Q: Which surface of the target, a DUF3168 domain-containing protein, does this 75-residue minibinder cover?

Target sequence: MLLSEVREYLKTKIECPQWYIGKIDATKEQCIGIYSIRGPRNHIALGGLENTSYSTKAISILVHWGKNANIAEQKAQEVFNVLFGQDAVIGGKRVIDFKMITTEPIGVGTDKNNIYEYVIEVNIIHER

Starting binder: NDDDAANDTDDDEETYRQGKATKLRLYYRLKRKYESYLARGSGSAEDVRMARYYKKNASRMAEFMERNFGVPLPQ

Structure prediction before any mutation:
């Protein structure tokens, strides 16, 4: 599963002026970046029959959302909520579960431009 | 959408390195913000609350860095 496929899915659920993969342009007041992470080893020892049909895509989402703390927090919660407990098809693969690594977005304060930022970490468990 | 097109062809190893670097930068941002509120020395309820907030979130980011990237960081 590609980060670009995840981005296209999120674009169907979330109003956002600009999306990035592996970076952000911090000069934008509002944007969302998507980053690859490596979760725990998901199936090397489980290369047996039960897990051959599923893979995990581990991602981090950086929400970079303006100079108002409440608006930025609400946006980060919106992004969290379009994942947690939802059914999806991403890149033509059925999502089995969005395993939220945290129970809430993590506030990381402001950047150099006083833009509020939040981190969301999720493991996307999907059909191969 | 110029940035979308630029990243569609990157391999997972490059996007992984970019994510690791970004999260490390965010950890040190949180640590510096924590230290900044301590250094103000005001003792005000607001400054204590902000210091606690940034310390908590720096610790959570350090846990994520260790779990996801294998990088041990101070908490």

A: Mostly a face made of strands, where the target's hydrophobic Tyr35, Ile106, Val108 and Val119 lie among charged residues such as Lys57, Glu117 and Glu121. Two binder helices cover it, while an acidic N-terminal loop reaches the target's helical Arg7. All structures and binding outcomes here are computed, not measured.

Q: Does the T22I variant gain or lose affinity for the target?

A: It loses predicted affinity, so the starting design remains the running best. In the binder's first helix, Thr22 rests against target Tyr35, and isoleucine does likewise with more bulk and no hydroxyl. Elsewhere, binder Met61 leaves target Val119, while binder Asp10 gains a hydrogen bond to the backbone of target Ser4. These contacts offer no clear explanation.

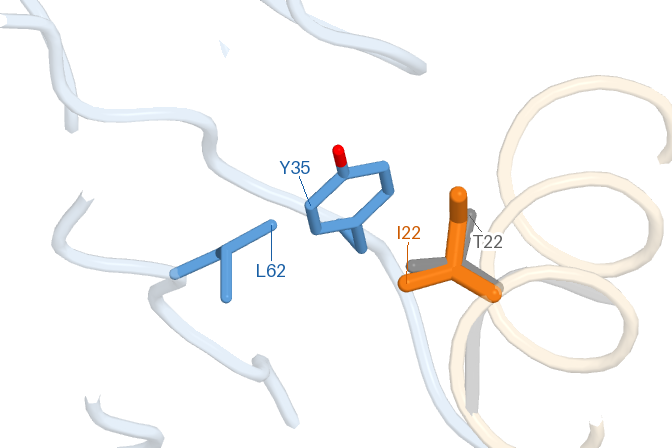
T22I near target Tyr35 and Leu62, with the old side chain gray, the new one orange and target residues blue. Throughout, dashed lines are the polar contacts of just the one model drawn; the text goes by what most predictions agree on, which may be fewer bonds.

Q: How does binding shift, if at all, with K31M?

A: Predicted binding shifts sharply upward, and this becomes the running best. Neither lysine nor methionine at this first-helix position keeps in touch with the target. However, binder Met61 now meets target Ile106 and Val108, and binder Thr15 meets target Gly22, while binder Phe64 leaves target Ile101 and Thr102. The uncharged, helix-friendly methionine may act indirectly, by changing how the helices settle.

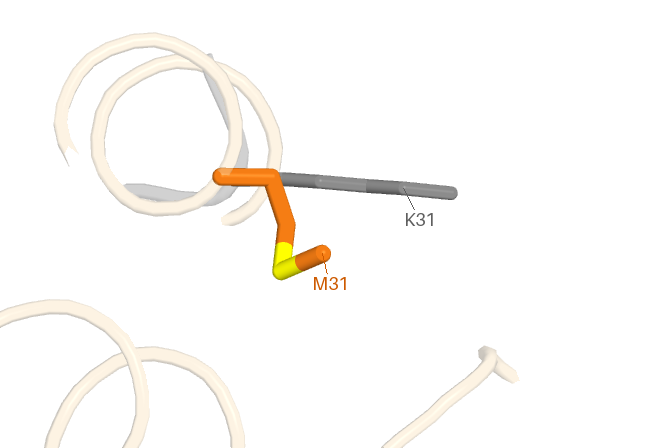
K31M, with no target residue near enough to be drawn.

Q: Suppose D3S/A5S/K23F were added. Would the binder be poorer?

A: No, it is predicted to be better, and all three substitutions carry forward. In the binder's loop, Ser3 and Ser5 only graze target Gln18 and Lys23, respectively, where their predecessors make no lasting contact. In the first helix, the binder's own Lys23 hydrogen-bonds to target Ser60 and lies against Val119; phenylalanine gives up that bond and fits against target Tyr35, Ser60 and Val119. A ring plausibly suits this largely hydrophobic patch better than a charge, though this trial cannot divide the credit.

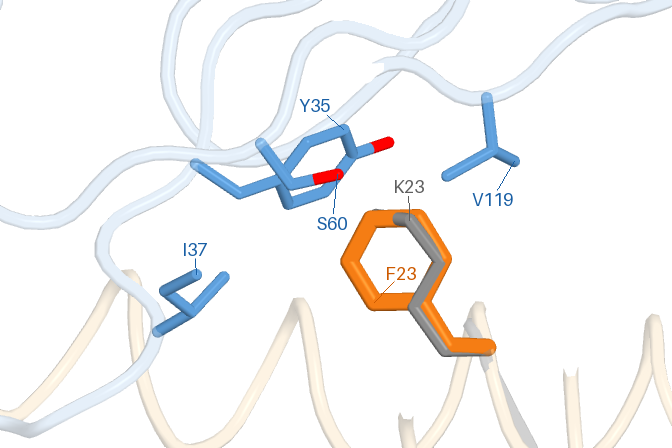
K23F with target Tyr35, Ile37, Ser60 and Val119.

Q: Does D2V/T22V/R29M gain or lose affinity?

A: It loses affinity in the prediction and is dropped. Binder Arg29, in the first helix, hydrogen-bonds to the target backbone at Val108 and Thr110, lies along Thr110 and Asp111, and forms a salt bridge with Glu117. Methionine retains only the packing against Thr110. Binder Val22 merely brushes target Tyr35 and Leu62, and binder Val2 loses a faint contact with target Gln18. The missing arginine bonds are a likely cause, but are not isolated.

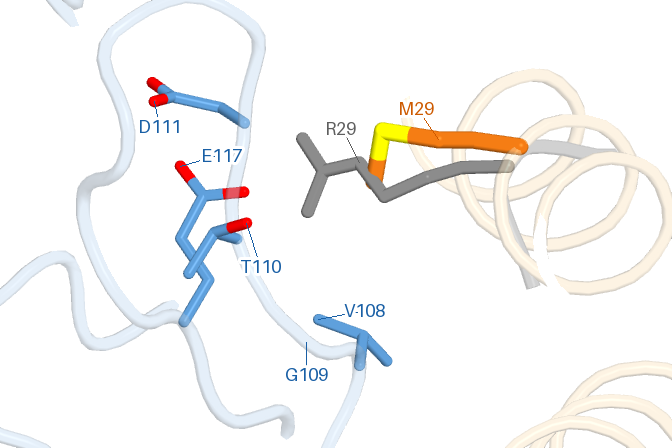
R29M with target Val108, Thr110, Asp111 and Glu117.

Q: Which way, if any, does binding move with F23L?

A: Steeply downward, by prediction, so Phe23 stays. Leucine touches target Ile37 instead of Tyr35, Ser60 and Val119, and the binder shifts position. Binder Asp12 loses its salt bridge to target Lys57, and binder Thr15 leaves target Gly22. Hydrophobicity alone seems insufficient here; the broad, flat ring may help seat the helix.

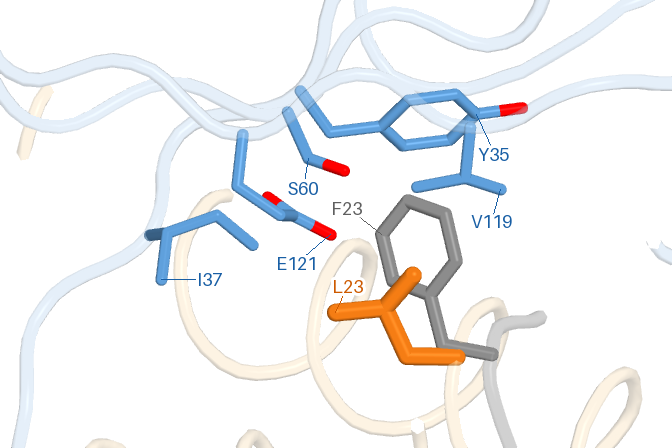
F23L with target Tyr35, Ile37, Ser60 and Val119.

Q: Would S5N make this a poorer binder?

A: No, it is modelled as about equally good, and the running best stands. Asparagine lies against target Tyr20 and Lys23, whereas serine only skims the latter, but the closer loop contact brings no evident benefit.

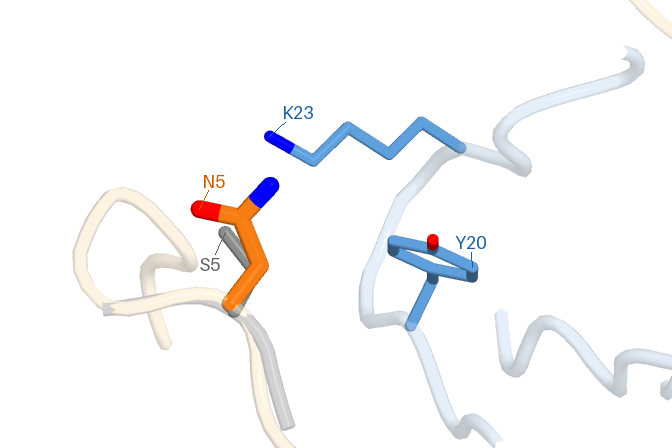
S5N beside target Tyr20 and Lys23.

Q: Tell me whether S3R gains or loses affinity.

A: Neither; predicted affinity is about unchanged, so Ser3 stays. Like serine, the long, positive arginine only grazes target Gln18, and it finds no salt-bridge partner.

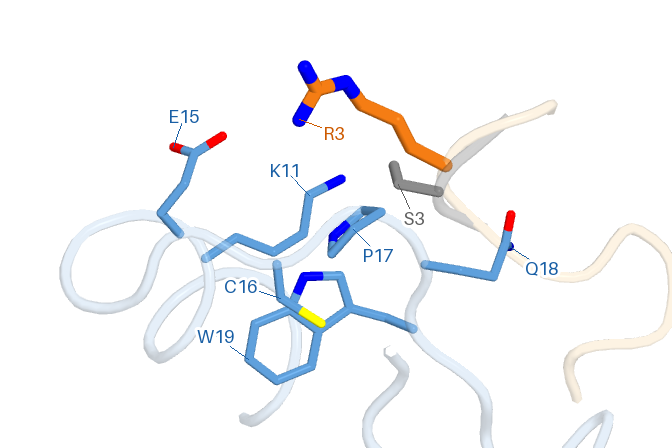
S3R near target Lys11, Glu15, Gln18 and Trp19.

Q: Can you tell me how binding shifts with S3D/S5D/G19A?

A: It hardly shifts in the prediction, and none is kept. Binder Asp3 loses the light touch on target Gln18, while binder Asp5 meets target Tyr20 and forms a salt bridge with target Lys23. In the first helix, Ala19 adds a methyl group against target Tyr35, which glycine scarcely reaches. Binder Phe64 loses target Val119. The effects may cancel, or each may be negligible.

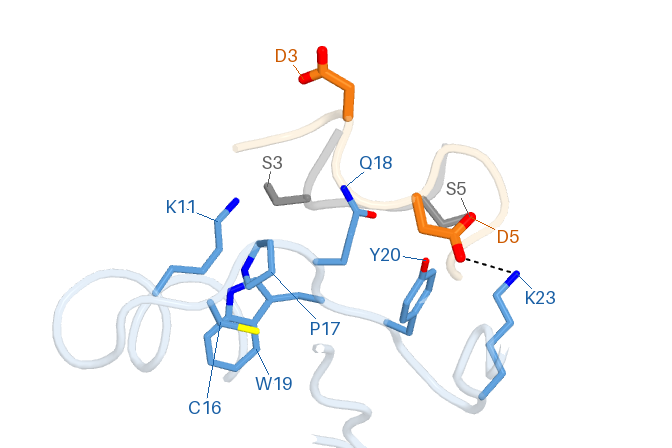
S5D and S3D near target Gln18, Trp19, Tyr20 and Lys23.

Q: Suppose D2P were present. Would binding be poorer?

A: No, it is expected to be about as good, and the running best is unchanged. Binder Asp2 only brushes target Gln18, and proline has no stable partner. Removing a charge and stiffening the loop here seem to matter little.

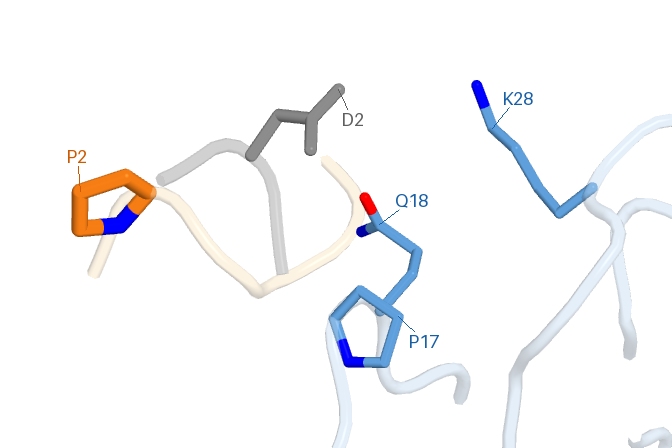
D2P near target Pro17, Gln18 and Lys28.

Q: Is affinity gained or lost with N1S?

A: Neither, as computed, so Asn1 remains. Both of these small polar residues sit at the binder's tip without settling on the target.

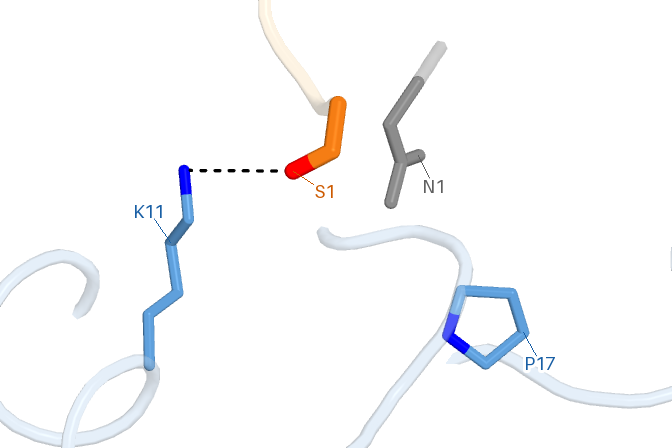
N1S near target Lys11 and Pro17.

Q: How does binding shift with S5D alone?

A: Predicted binding stays about level, and Ser5 is retained. Aspartate again replaces a glancing contact with packing against target Tyr20 and Lys23 and a salt bridge to that lysine, while binder Arg67 leaves target Ile101. A charge pair on a loop may barely repay the cost of shedding water and losing mobility.

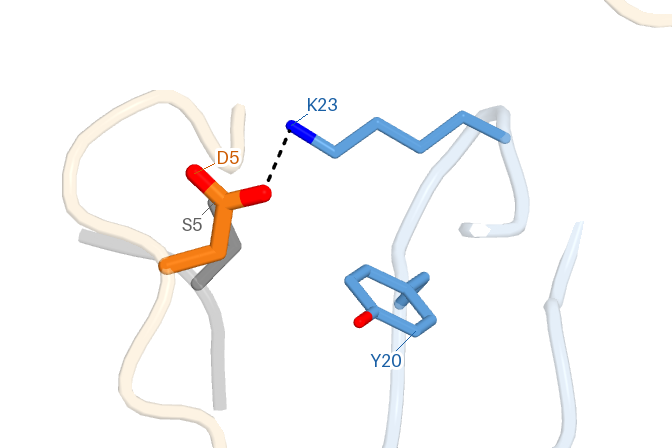
S5D beside target Tyr20 and Lys23.

Q: With R67M, would the binder be poorer?

A: Yes, it is predicted to be poorer, so Arg67 stays. From the second helix, this arginine rests on target Ile101 and pairs with target Glu121. Methionine holds neither contact, and binder Phe64 also loses target Val119. This single substitution suggests that a positive charge is useful opposite Glu121.

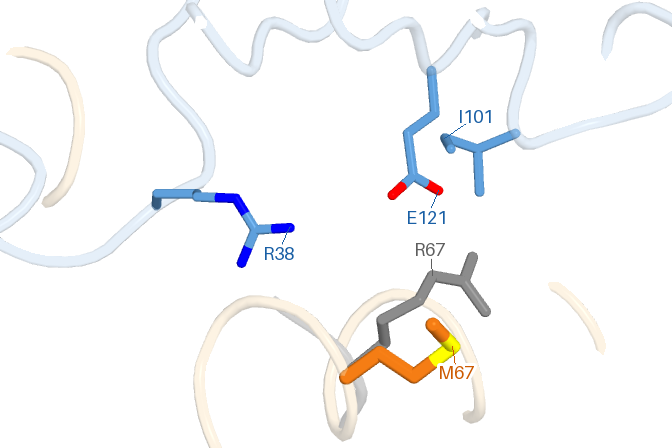
R67M with target Arg38, Ile101 and Glu121.

Q: Does F23I/R29I/N57H gain or lose affinity?

A: It loses a great deal of predicted affinity and is discarded. It removes the binder's Phe23 ring, its Arg29 charge and its second-helix Asn57, which touches target Ile106 and hydrogen-bonds to the backbone of target Gly107. The variant cannot be placed reliably on the target, so its new contacts are unknown, and no single substitution can be blamed.

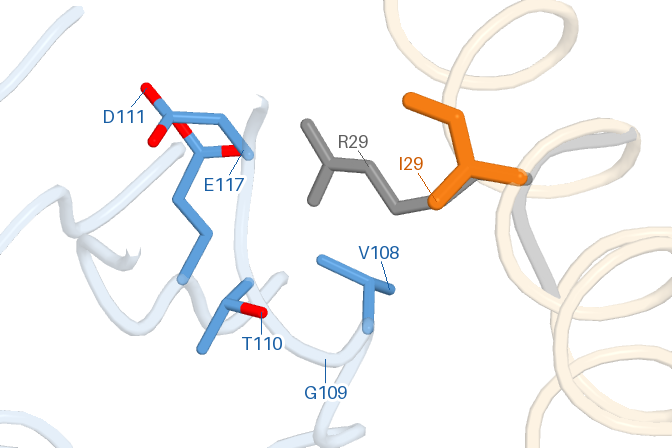
R29I, with the variant overlaid on the earlier design's pose, near target Val108, Thr110 and Glu117.

Q: Does binding shift at all with S5Q?

A: Not appreciably in the model, so the running best holds. Glutamine gives up serine's faint contact with target Lys23, which suggests that the contact is dispensable.

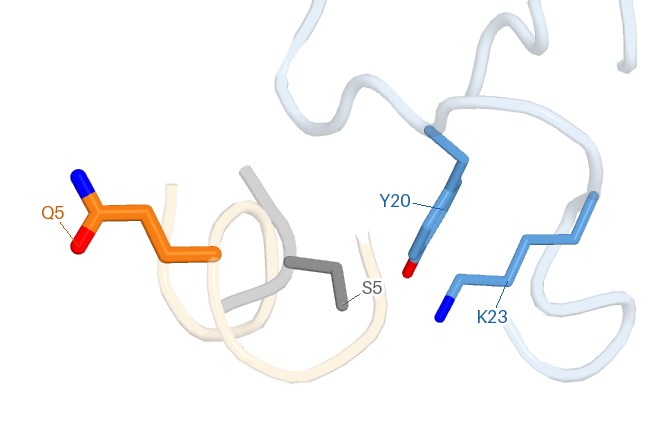
S5Q near target Tyr20 and Lys23.

Q: Suppose the binder carried E13I/L26Y/R29H. Would it be poorer?

A: Yes, far poorer by prediction, and these first-helix substitutions are dropped. Position 13 has no lasting target contact either way. Binder Tyr26 keeps leucine's contact with target Val108, adds target Leu62 and hydrogen-bonds to target Glu117. Binder His29 keeps only the bond to the backbone of target Thr110. Shorter and mostly neutral, histidine probably cannot replace arginine, although the bulkier tyrosine could also carry a cost.

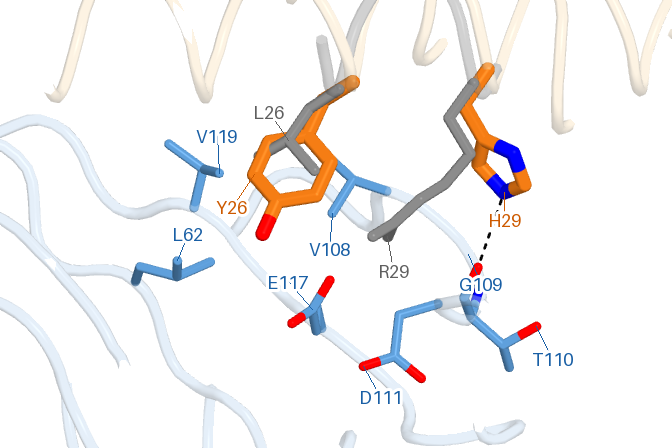
R29H and L26Y with target Leu62, Val108, Thr110 and Glu117.

Q: Tell me whether D4T/R29Q/N57L gains or loses affinity.

A: It loses heavily in the prediction and is not kept. Binder Thr4 drops aspartate's weak contacts, including target Arg7 and Lys11. Binder Gln29 still bonds to the backbone of target Thr110, but loses the bond to Val108 and the bridge to Glu117. Binder Leu57 lies on target Gly107 and Val108, yet its side chain cannot make asparagine's hydrogen bond. Binder Arg60 also loses its bond to the backbone of target Glu104. Together, these polar losses plausibly explain the decline.

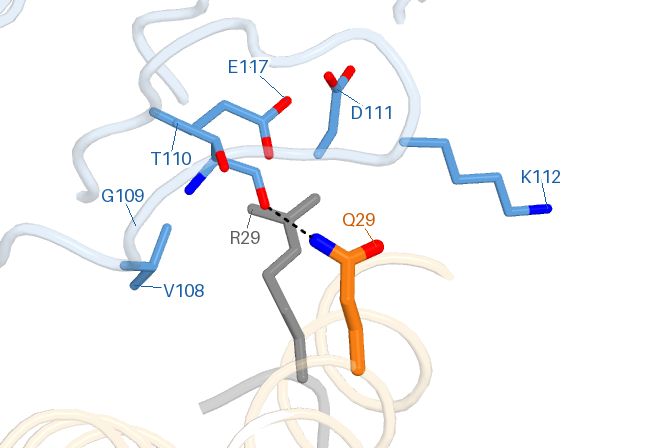
R29Q with target Val108, Thr110, Asp111 and Glu117.

Q: How does binding shift, if at all, with F69W?

A: Computed binding is about the same, so Phe69 stays. Either ring rests on target Ile37 from the second helix. Binder Asp12 and Thr15 gain hydrogen bonds to target Ser36, while binder Arg67 leaves target Ile101. The larger ring appears to fit without adding an advantage.

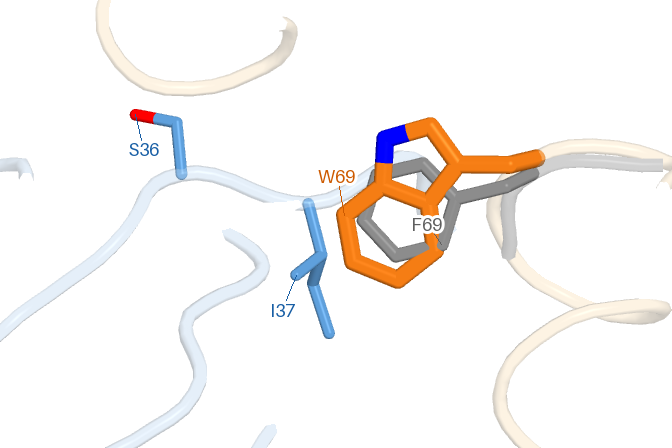
F69W beside target Ser36 and Ile37.

Q: Would S3D by itself make the binder poorer?

A: No, it is predicted to be about as good, and Ser3 remains. Both residues just skim target Gln18. Since this restores the starting aspartate, D3S probably contributes little to the gain from D3S/A5S/K23F.

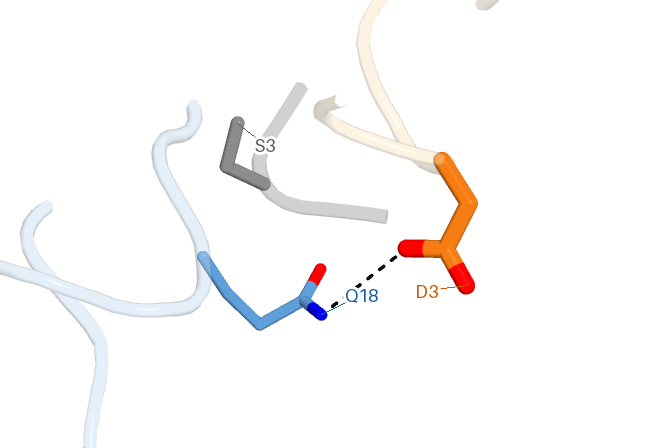
S3D near target Gln18, with the old binder overlaid on the new pose.

Q: Does S3L gain or lose affinity?

A: Neither; expected affinity is about unchanged, and the running best stands. Leucine loses serine's slight touch on target Gln18 and finds no hydrophobic partner.

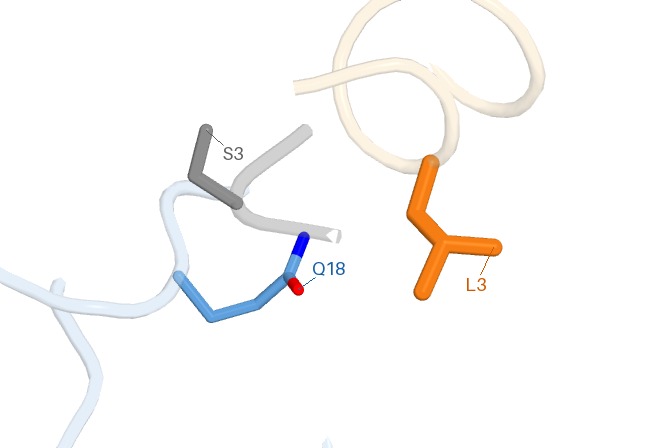
S3L near target Gln18, with the old binder superimposed on the new pose.

Q: Which design is best overall?

A: The one carrying D3S/A5S/K23F/K31M. It is predicted to bind far better than the start, with a confidently modelled interface.

Its sequence: NDSDSANDTDDDEETYRQGKATFLRLYYRLMRKYESYLARGSGSAEDVRMARYYKKNASRMAEFMERNFGVPLPQ

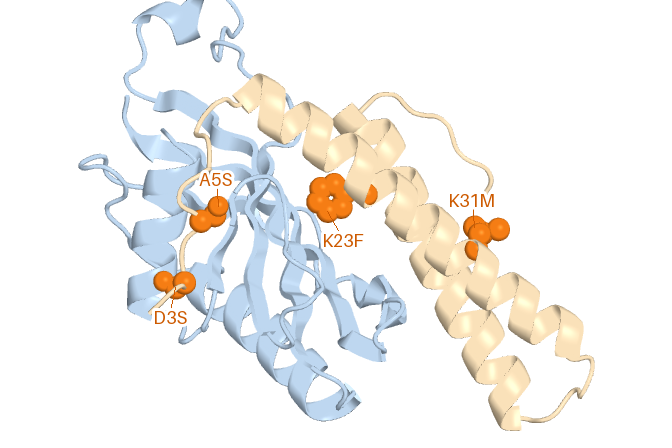
The whole final complex, with the target pale blue, the binder pale orange and side chains that differ from the start as orange spheres.

Q: What does this target want from a binder?

A: The predictions favor phenylalanine at binder position 23, against target Tyr35, Ser60 and Val119, and arginine at 67, opposite target Glu121. They prefer threonine to isoleucine at binder position 22, and methionine to lysine at 31, apparently for indirect reasons. They also favor keeping binder Arg29 and Asn57, which bond to the target backbone from Gly107 to Thr110, with the arginine also reaching Glu117, though both are only ever replaced alongside other residues. Binder Leu26, Leu30, Met61 and Phe64 supply hydrophobic cover over target Ile37, Ile106, Val108 and Val119, but none is tested alone.

The predictions argue against swapping the Phe23 ring for an aliphatic side chain or removing the charges of binder Arg29 and Arg67. They show little to gain from the substitutions tried at binder loop positions 1, 2, 3 and 5, even where a new salt bridge forms, or from a larger ring at 69.